The surface covered by this nanobody belongs to a HAD family hydrolase from Gammaproteobacteria. It is made mostly of loops and helices, with exposed hydrophobic side chains lying among acidic and polar ones.

The target's sequence is: MSYLDDEIIEYFKKNNTEITTLTKIKHDLMVEKMSQSIPFSVTNIAWSLLKNSIYLGIATSKTSMDALVEKIKLTTESDVIIIGDTTDDAYSIGIKHLSPALGIFSTIPQHTYITQESLDWIAGISFEGYIYFSKL

The starting binder's sequence is: QLQLVESGGGLVQPGGSLRLSCEASGFTISDYDMGWYRQAPGKQRELVAFISLSGSIRYADSVKGRFTISRDNAKNTVYLQMNSLRPEDTAIYYCAAHDFENGDGEIYWGKGTPVTVSS

A model of the two together, with the target as the first chain:
């Protein structure tokens, strides 16, 4: 929803966190690449079908959220892409801003995915709050 | 002082129904996104139903078609109608208010109301 996207952008402005919105073309290409490479069930990634998936816990747990942030930081030092199924826009954010960014996205009632253009790995925070990470 | 107070929980047989209520005081629910979470024994708290301040609604896949969230702004109350209850729905159910504008995605929690689904 554009309402949610406006609130996300305003929140990050107030907190001096730089984020960029992907162009529609880049966003659509990323979604297409994900749909071709990753098994989905009805509304979410079918994590049980990903051989290398791990469960990291629930988003209402700070320990679980910290584990997700740490896992991503161990995997990459480059910008990450955040894509939600309710937010209209996809976002790119620097790894140094990952923790506060995921803090906000985890409160949005959606399936949120975190990855990179290469799609070598993907993380997810489900609507219910379940946290997964998988090498692809 | 901001408060959320849930009621309506209890013991019910599988296939039964319960209606949970969450009355807010100290704030106006129409200014917030509202949700129902649940926490089963030994598990973490999960979101099951959500209603935005604009009226958009979403459910967890595990409760779609069985649970209905609604809001009565005049009574400052949020409801969760739970039908076709199953043993796996056994949990403490929490009402929550989501505040984007005044915090880092802060969630205000009720005390919870226990629901037990057992024959």
């Amino acid at each position: 929803m554009s309402y949610l996207d406006d609130e996300i952008i305003e929140y990050f402005k107030k907190n001096n966190t730089e984020i960029t919105t992907l162009t529609k073309i880049k966003h659509d290409l990323m979604v297409e690449k994900m749909s071709q490479s990753i098994p989905f069930s009805v509304t979410n990634i079918a994590w049980s079908l990903l051989k290398n998936s791990i469960y990291l816990g629930i988003a209402t747990s700070k320990t679980s959220m910290d584990a997700l942030v740490e896992k991503i930081k161990l995997t990459t030092e480059s910008d990450v892409i955040i894509i939600g199924d309710t937010t209209d826009d996809a976002y790119s954010i620097g790894i140094k801003h990952l923790s506060p960014a995921l803090g906000i996205f985890s409160t949005i009632p959606q399936h949120t995915y975190i990855t990179q253009e290469s799609l070598d790995w993907i993380a997810g925070i489900s609507f219910e709050g379940y946290i997964y990470f998988s090498k692809l | 002082q901001l408060q959320l107070v849930e009621s309506g929980g209890g013991l019910v047989q599988p296939g039964g129904s319960l209606r949970l209520s969450c009355e807010a005081s100290g704030f106006t629910i129409s200014d917030y996104d509202m949700g129902w979470y649940r926490q089963a024994p030994g598990k973490q708290r999960e979101l099951v139903a959500f209603i935005s301040l604009s009226g958009s609604i979403r459910y967890a896949d595990s409760v779609k078609g069985r649970f209905t969230i609604s809001r009565d702004n005049a009574k400052n109350t949020v409801y969760l109608q739970m039908n076709s209850l199953r043993p796996e729905d056994t949990a403490i159910y929490y009402c929550a208010a989501h505040d984007f504008e005044n915090g880092d995605g802060e969630i205000y929690w009720g005390k919870g109301t226990p629901v037990t689904v057992s024959s």

Residues are numbered sequentially along each chain, not by an antibody scheme. Every structure and every effect on binding here is computed, not measured.

In the starting design, the binder's Leu47 and Phe50 rest against Pro109 and Phe127 in the target's loops. Nearby, the binder's Arg58 reaches target Asp85, while its Phe100 lies against target Glu7 and Ile108. This design is the first running best.

What does Phe50Asn + Gly103Gln do to the binder? The pair is expected to hurt badly. Phe50, in CDR2, covers the target's Pro109 and Phe127, while Gly103, in CDR3, only grazes target Tyr11. The variant cannot be placed reliably on the target, so its new contacts are unknown. A small polar amide plausibly suits those two nonpolar rings poorly, but either mutation could be responsible.

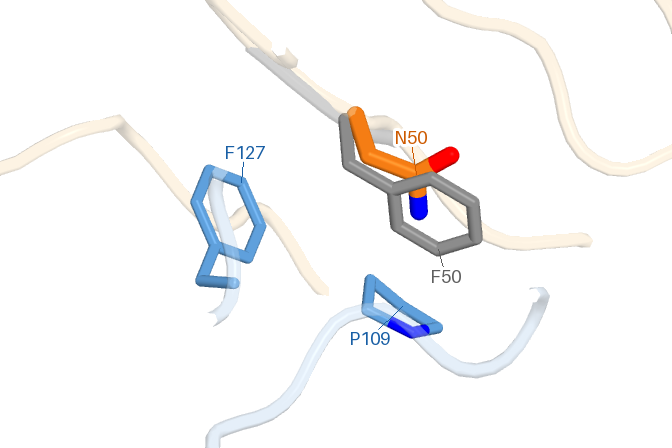
Phe50Asn is overlaid on the earlier pose, with the old side chain in gray, the new one in orange, and target Pro109 and Phe127 in blue. Throughout, dashed lines are the polar contacts of just the one model drawn; some don't hold up in repeat predictions, and the text doesn't count them.

How does Leu53Met fare? Predicted binding is about the same, and the running best stays. At this CDR2 position, leucine and methionine both lean on the target's Tyr3, which suggests that either medium-sized hydrophobic side chain can serve that ring.

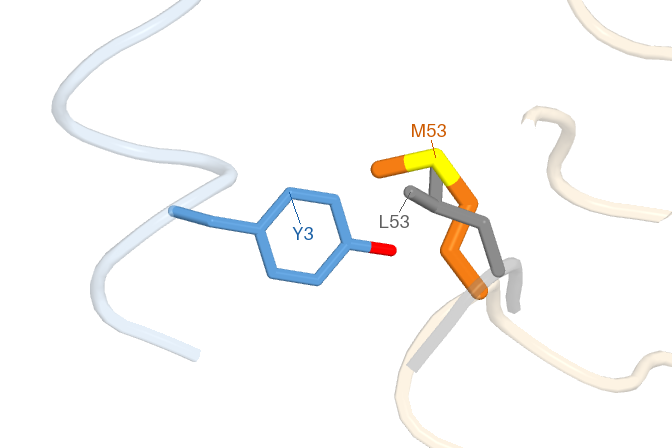
Leu53Met is shown beside target Tyr3.

What happens with Phe100Glu? This variant is expected to be a much weaker binder. Phe100 lies against the target's Glu7 and Ile108, and with glutamate there, no dependable binding arrangement emerges. The likely trouble is that the mutation removes nonpolar cover from Ile108 while bringing a negative charge close to that of Glu7.

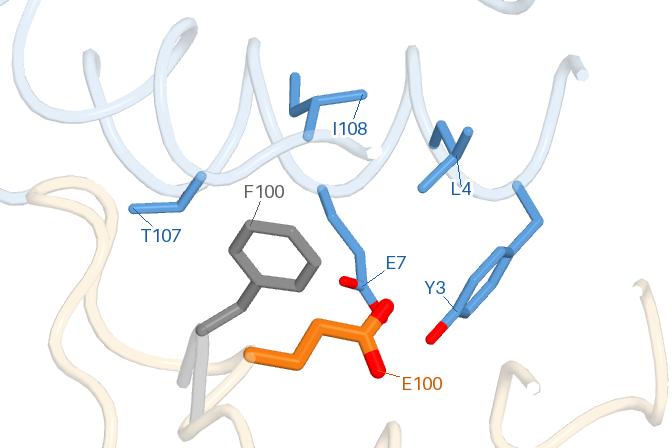
Phe100Glu is overlaid on the earlier pose, among target Tyr3, Leu4, Glu7, Thr107 and Ile108.

What comes of Phe50Leu + Tyr59Trp? Together they are expected to hurt a great deal. The binder's Tyr59 only brushes target Phe127, whereas Phe50 sits against both that ring and Pro109. The variant's position is too uncertain to give new contacts. Leucine keeps position 50 hydrophobic, so its different shape or the added bulk of tryptophan may be at fault, and the two cannot be separated.

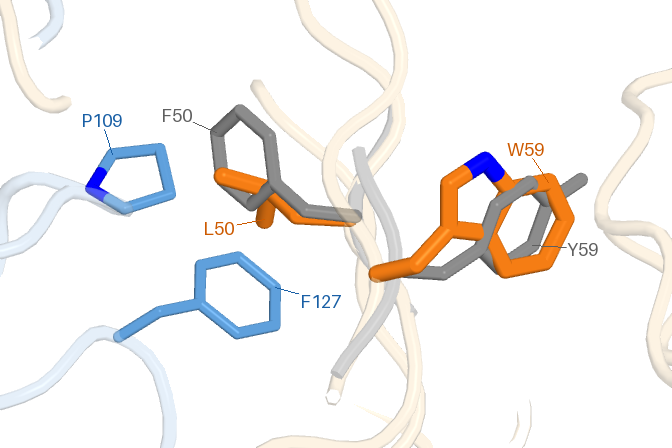
Phe50Leu + Tyr59Trp is superimposed on the earlier pose, near target Pro109 and Phe127.

And Arg58His? A far weaker binder is expected. Arg58, in CDR2, forms a salt bridge with the target's Asp85, hydrogen-bonds to its Thr86, His111 and Pro109 backbone, and lies along its Phe127. The histidine variant has no trustworthy placement. Histidine is shorter and mostly uncharged at neutral pH, so it probably cannot sustain a network built on arginine's reach, charge and hydrogen-bond donors.

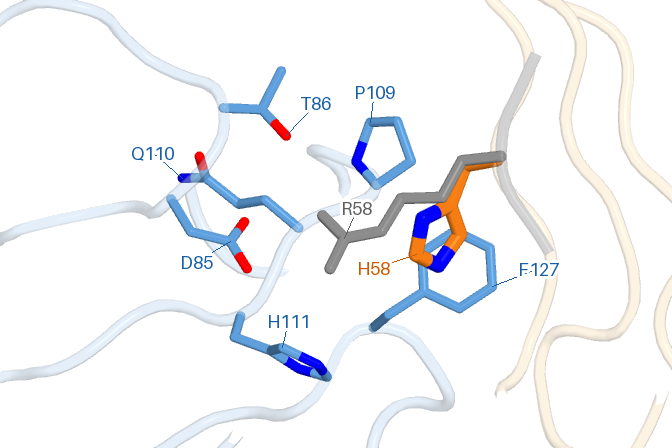
Arg58His is overlaid on the earlier pose, with target Asp85, Thr86, Pro109, His111 and Phe127.

What is the effect of Phe100Met? It is expected to make little difference, and the starting design remains the running best. Where phenylalanine presses on the target's Glu7 and Ile108, methionine only skims those residues and Leu4. Set beside the glutamate result, this suggests that nonpolar character matters more at position 100 than an aromatic ring.

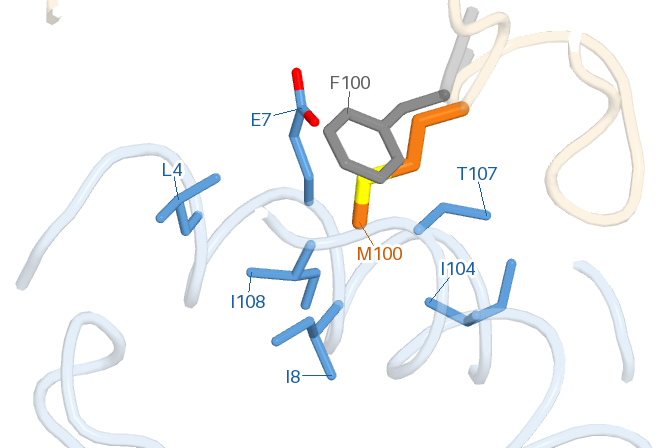
Phe100Met is shown among target Leu4, Glu7, Ile8, Ile104, Thr107 and Ile108.

How does the binder take Phe50Tyr + Arg58Val? It is expected to be much weaker, and the complex can no longer be modelled with confidence. Tyrosine retains a ring like the one that meets target Pro109 and Phe127, but valine's side chain can neither pair with target Asp85 nor form hydrogen bonds. Given Arg58His, losing the arginine could be explanation enough, although this variant does not isolate it.

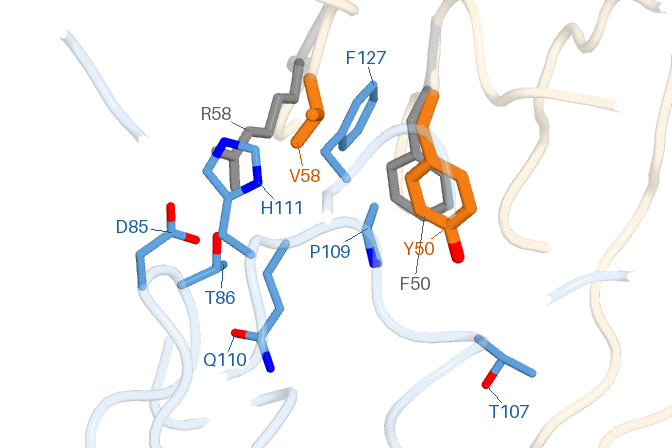
Phe50Tyr + Arg58Val is set on the earlier pose, with target Asp85, Thr86, Pro109, His111 and Phe127.

What about Phe50Met + Tyr59His? These mutations are expected to hurt severely. Both original residues meet target Phe127, Phe50 closely and Tyr59 marginally, and where their replacements sit is unclear. Methionine is still hydrophobic and Tyr59 has little contact to lose, so the contacts alone do not explain the size of the drop.

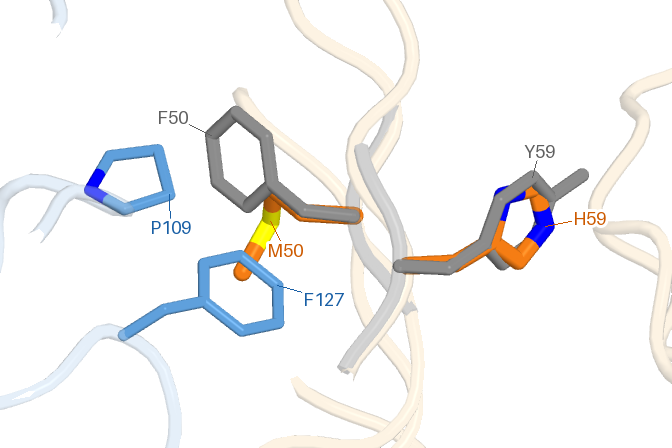
Phe50Met + Tyr59His is overlaid on the earlier pose, beside target Pro109 and Phe127.

Where does Asp33Glu + Arg58Ser lead? The result is expected to be a much weaker binder. Asp33, in CDR1, makes only glancing contact with target Tyr3, while Arg58 holds the polar network around target Asp85. No reliable structure shows the new contacts, but serine is presumably too short to take over from arginine, and it lacks the charge. A contribution from Asp33Glu cannot be excluded.

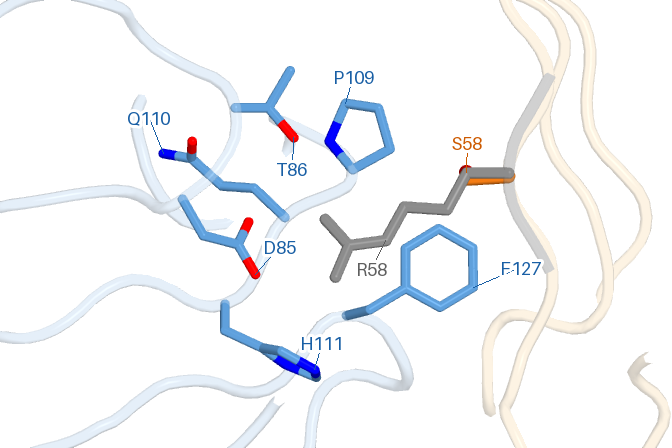
Arg58Ser is superimposed on the earlier pose, with target Asp85, Thr86, Pro109, His111 and Phe127.

What does His98Arg do? It is expected to help, and this variant becomes the running best. His98, in CDR3, hardly reaches the target's Thr107. Arginine lies against that threonine, hydrogen-bonds to its side chain and backbone, and forms a salt bridge with target Glu7. The binder's Phe100 also gains contact with target Ile104. The longer, positive side chain seems well suited to spanning these two helical stretches of the target.

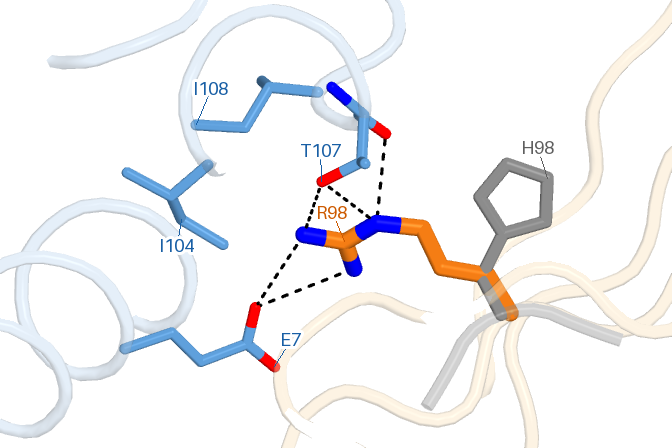
His98Arg is shown with target Glu7, Ile104, Thr107 and Ile108.

With Arg98 in place, how does Phe100Met fare? No real change in binding is expected, so the running best keeps its phenylalanine. That ring now contacts the target's Glu7, Ile8 and Ile104. Methionine holds on to Glu7 and Ile104, and giving up Ile8 appears to cost little.

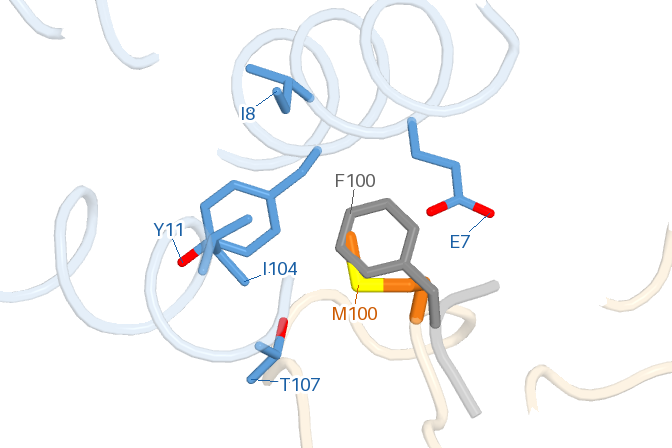
Phe100Met is shown among target Glu7, Ile8, Tyr11, Ile104 and Thr107.

What follows from Phe100Met + Gly105Pro? This variant is expected to be a much stronger binder, and both mutations join Arg98 in the running best. Gly105, in CDR3, scarcely meets the target's Ile104 and Thr107, whereas proline nestles against both and against target Tyr11. Position 100 trades target Ile8 for Tyr11. Elsewhere, the backbone of the binder's Asn102 gains a hydrogen bond to target Lys14, and Arg58 loses its bond to the target's Pro109 backbone.

Since Phe100Met alone changes little in the same design, the gain points to the proline, possibly in concert with methionine. Its ring adds nonpolar surface and may also stiffen CDR3 in a shape that fits the target.

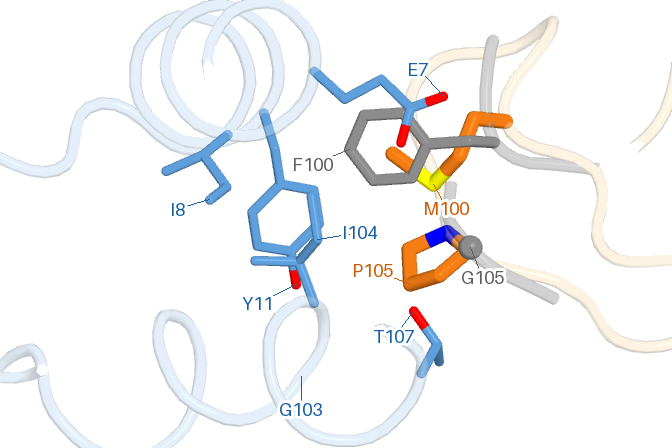
Phe100Met + Gly105Pro is shown with target Glu7, Ile8, Tyr11, Gly103, Ile104 and Thr107.

How does Phe50Tyr + Ser52Asn compare? The pair is expected neither to help nor to hurt, and it is not carried forward. Tyr50 covers target Pro109 and Phe127 as phenylalanine does, and Asn52 takes over serine's contact with target Tyr3. The binder's Asp61 gains a backbone hydrogen bond to target Glu128 but also nears its negative charge, while Asp33 escapes a similar closeness to target Glu7. In CDR3, Asp104 picks up target Lys14 and Met100 lets go of target Tyr11. These shifts may roughly cancel.

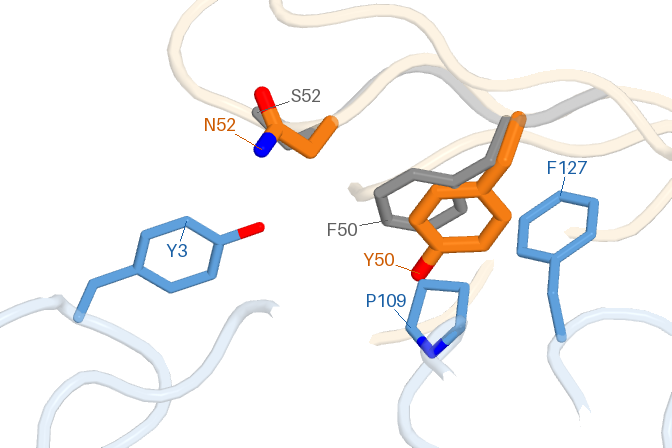
Phe50Tyr + Ser52Asn is shown beside target Tyr3, Pro109 and Phe127.

What of Phe50Ile on its own? Binding is expected to stay about level, leaving the running best unchanged. Isoleucine meets the same target residues, Pro109 and Phe127, and the shifts at the binder's Asp61 and Asp33 recur. Position 50 therefore seems not to need an aromatic ring in this design. The earlier losses with leucine and methionine may stem from the accompanying Tyr59 mutations, or from a starting interface less able to absorb change.

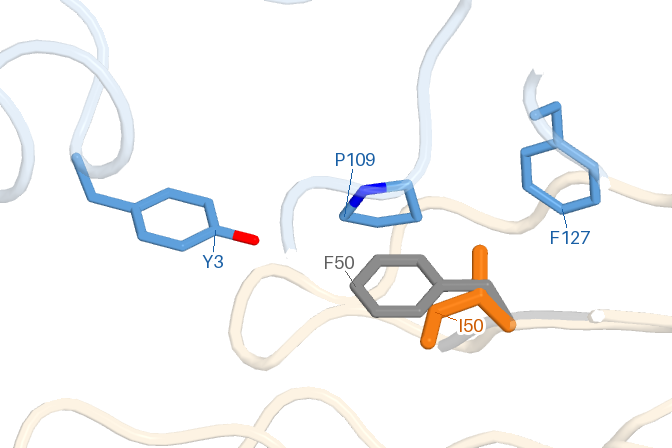
Phe50Ile is shown with target Tyr3, Pro109 and Phe127.

What happens with Arg98Gly? It is expected to hurt greatly, and the running best keeps Arg98. Glycine has no side chain to supply the salt bridge to target Glu7 or the hydrogen bonds and packing at target Thr107, and the variant finds no convincing position on the target. The loss of those contacts is the likely cause, perhaps compounded by a more flexible CDR3.

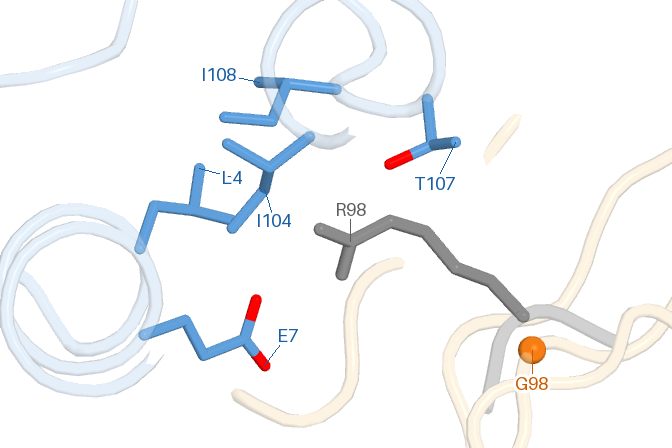
Arg98Gly is overlaid on the earlier pose, among target Leu4, Glu7, Ile104, Thr107 and Ile108.

The best design overall carries His98Arg + Phe100Met + Gly105Pro. It is expected to be a much stronger binder than the starting design, and its interface is modelled with confidence.

Its sequence is: QLQLVESGGGLVQPGGSLRLSCEASGFTISDYDMGWYRQAPGKQRELVAFISLSGSIRYADSVKGRFTISRDNAKNTVYLQMNSLRPEDTAIYYCAARDMENGDPEIYWGKGTPVTVSS

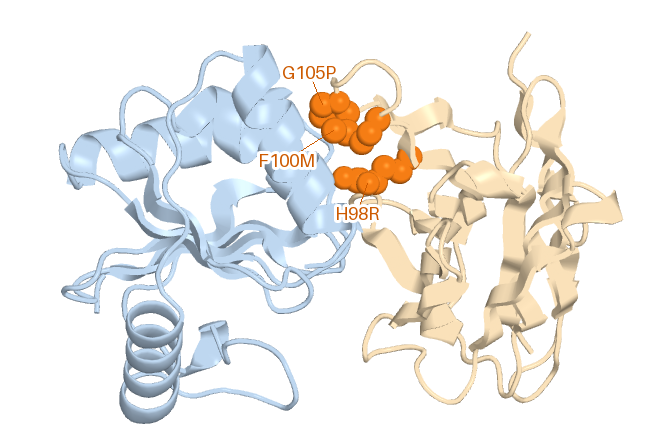
The whole final complex is shown with the target in pale blue, the binder in pale orange and the side chains that differ from the start as orange spheres.

Against this target, the predictions favor a long, positive side chain at each of two acidic sites: the binder's Arg58 for target Asp85, Thr86 and His111, and its Arg98 for target Glu7 and Thr107. They also favor nonpolar cover for the target's Tyr11 and Ile104, supplied by proline at binder position 105 alongside methionine at 100, where phenylalanine does about as well in the designs without that proline.

The target's Pro109 and Phe127 are best met by a largely hydrophobic side chain at binder position 50, with phenylalanine, isoleucine or tyrosine (tried alongside Ser52Asn) all accepted in the final setting. Leucine or methionine at 53 suits target Tyr3. The binder's framework contributes too, notably Leu47 against target Pro109, Phe127 and Glu128, and Glu46 against target Tyr130, though no variant tests these positions.

The predictions argue against shortening either arginine or placing a negative charge at position 100, next to target Glu7. They also counsel caution with Phe50Asn + Gly103Gln and with changing positions 50 and 59 together, where the expected loss is large but cannot be pinned on a single mutation.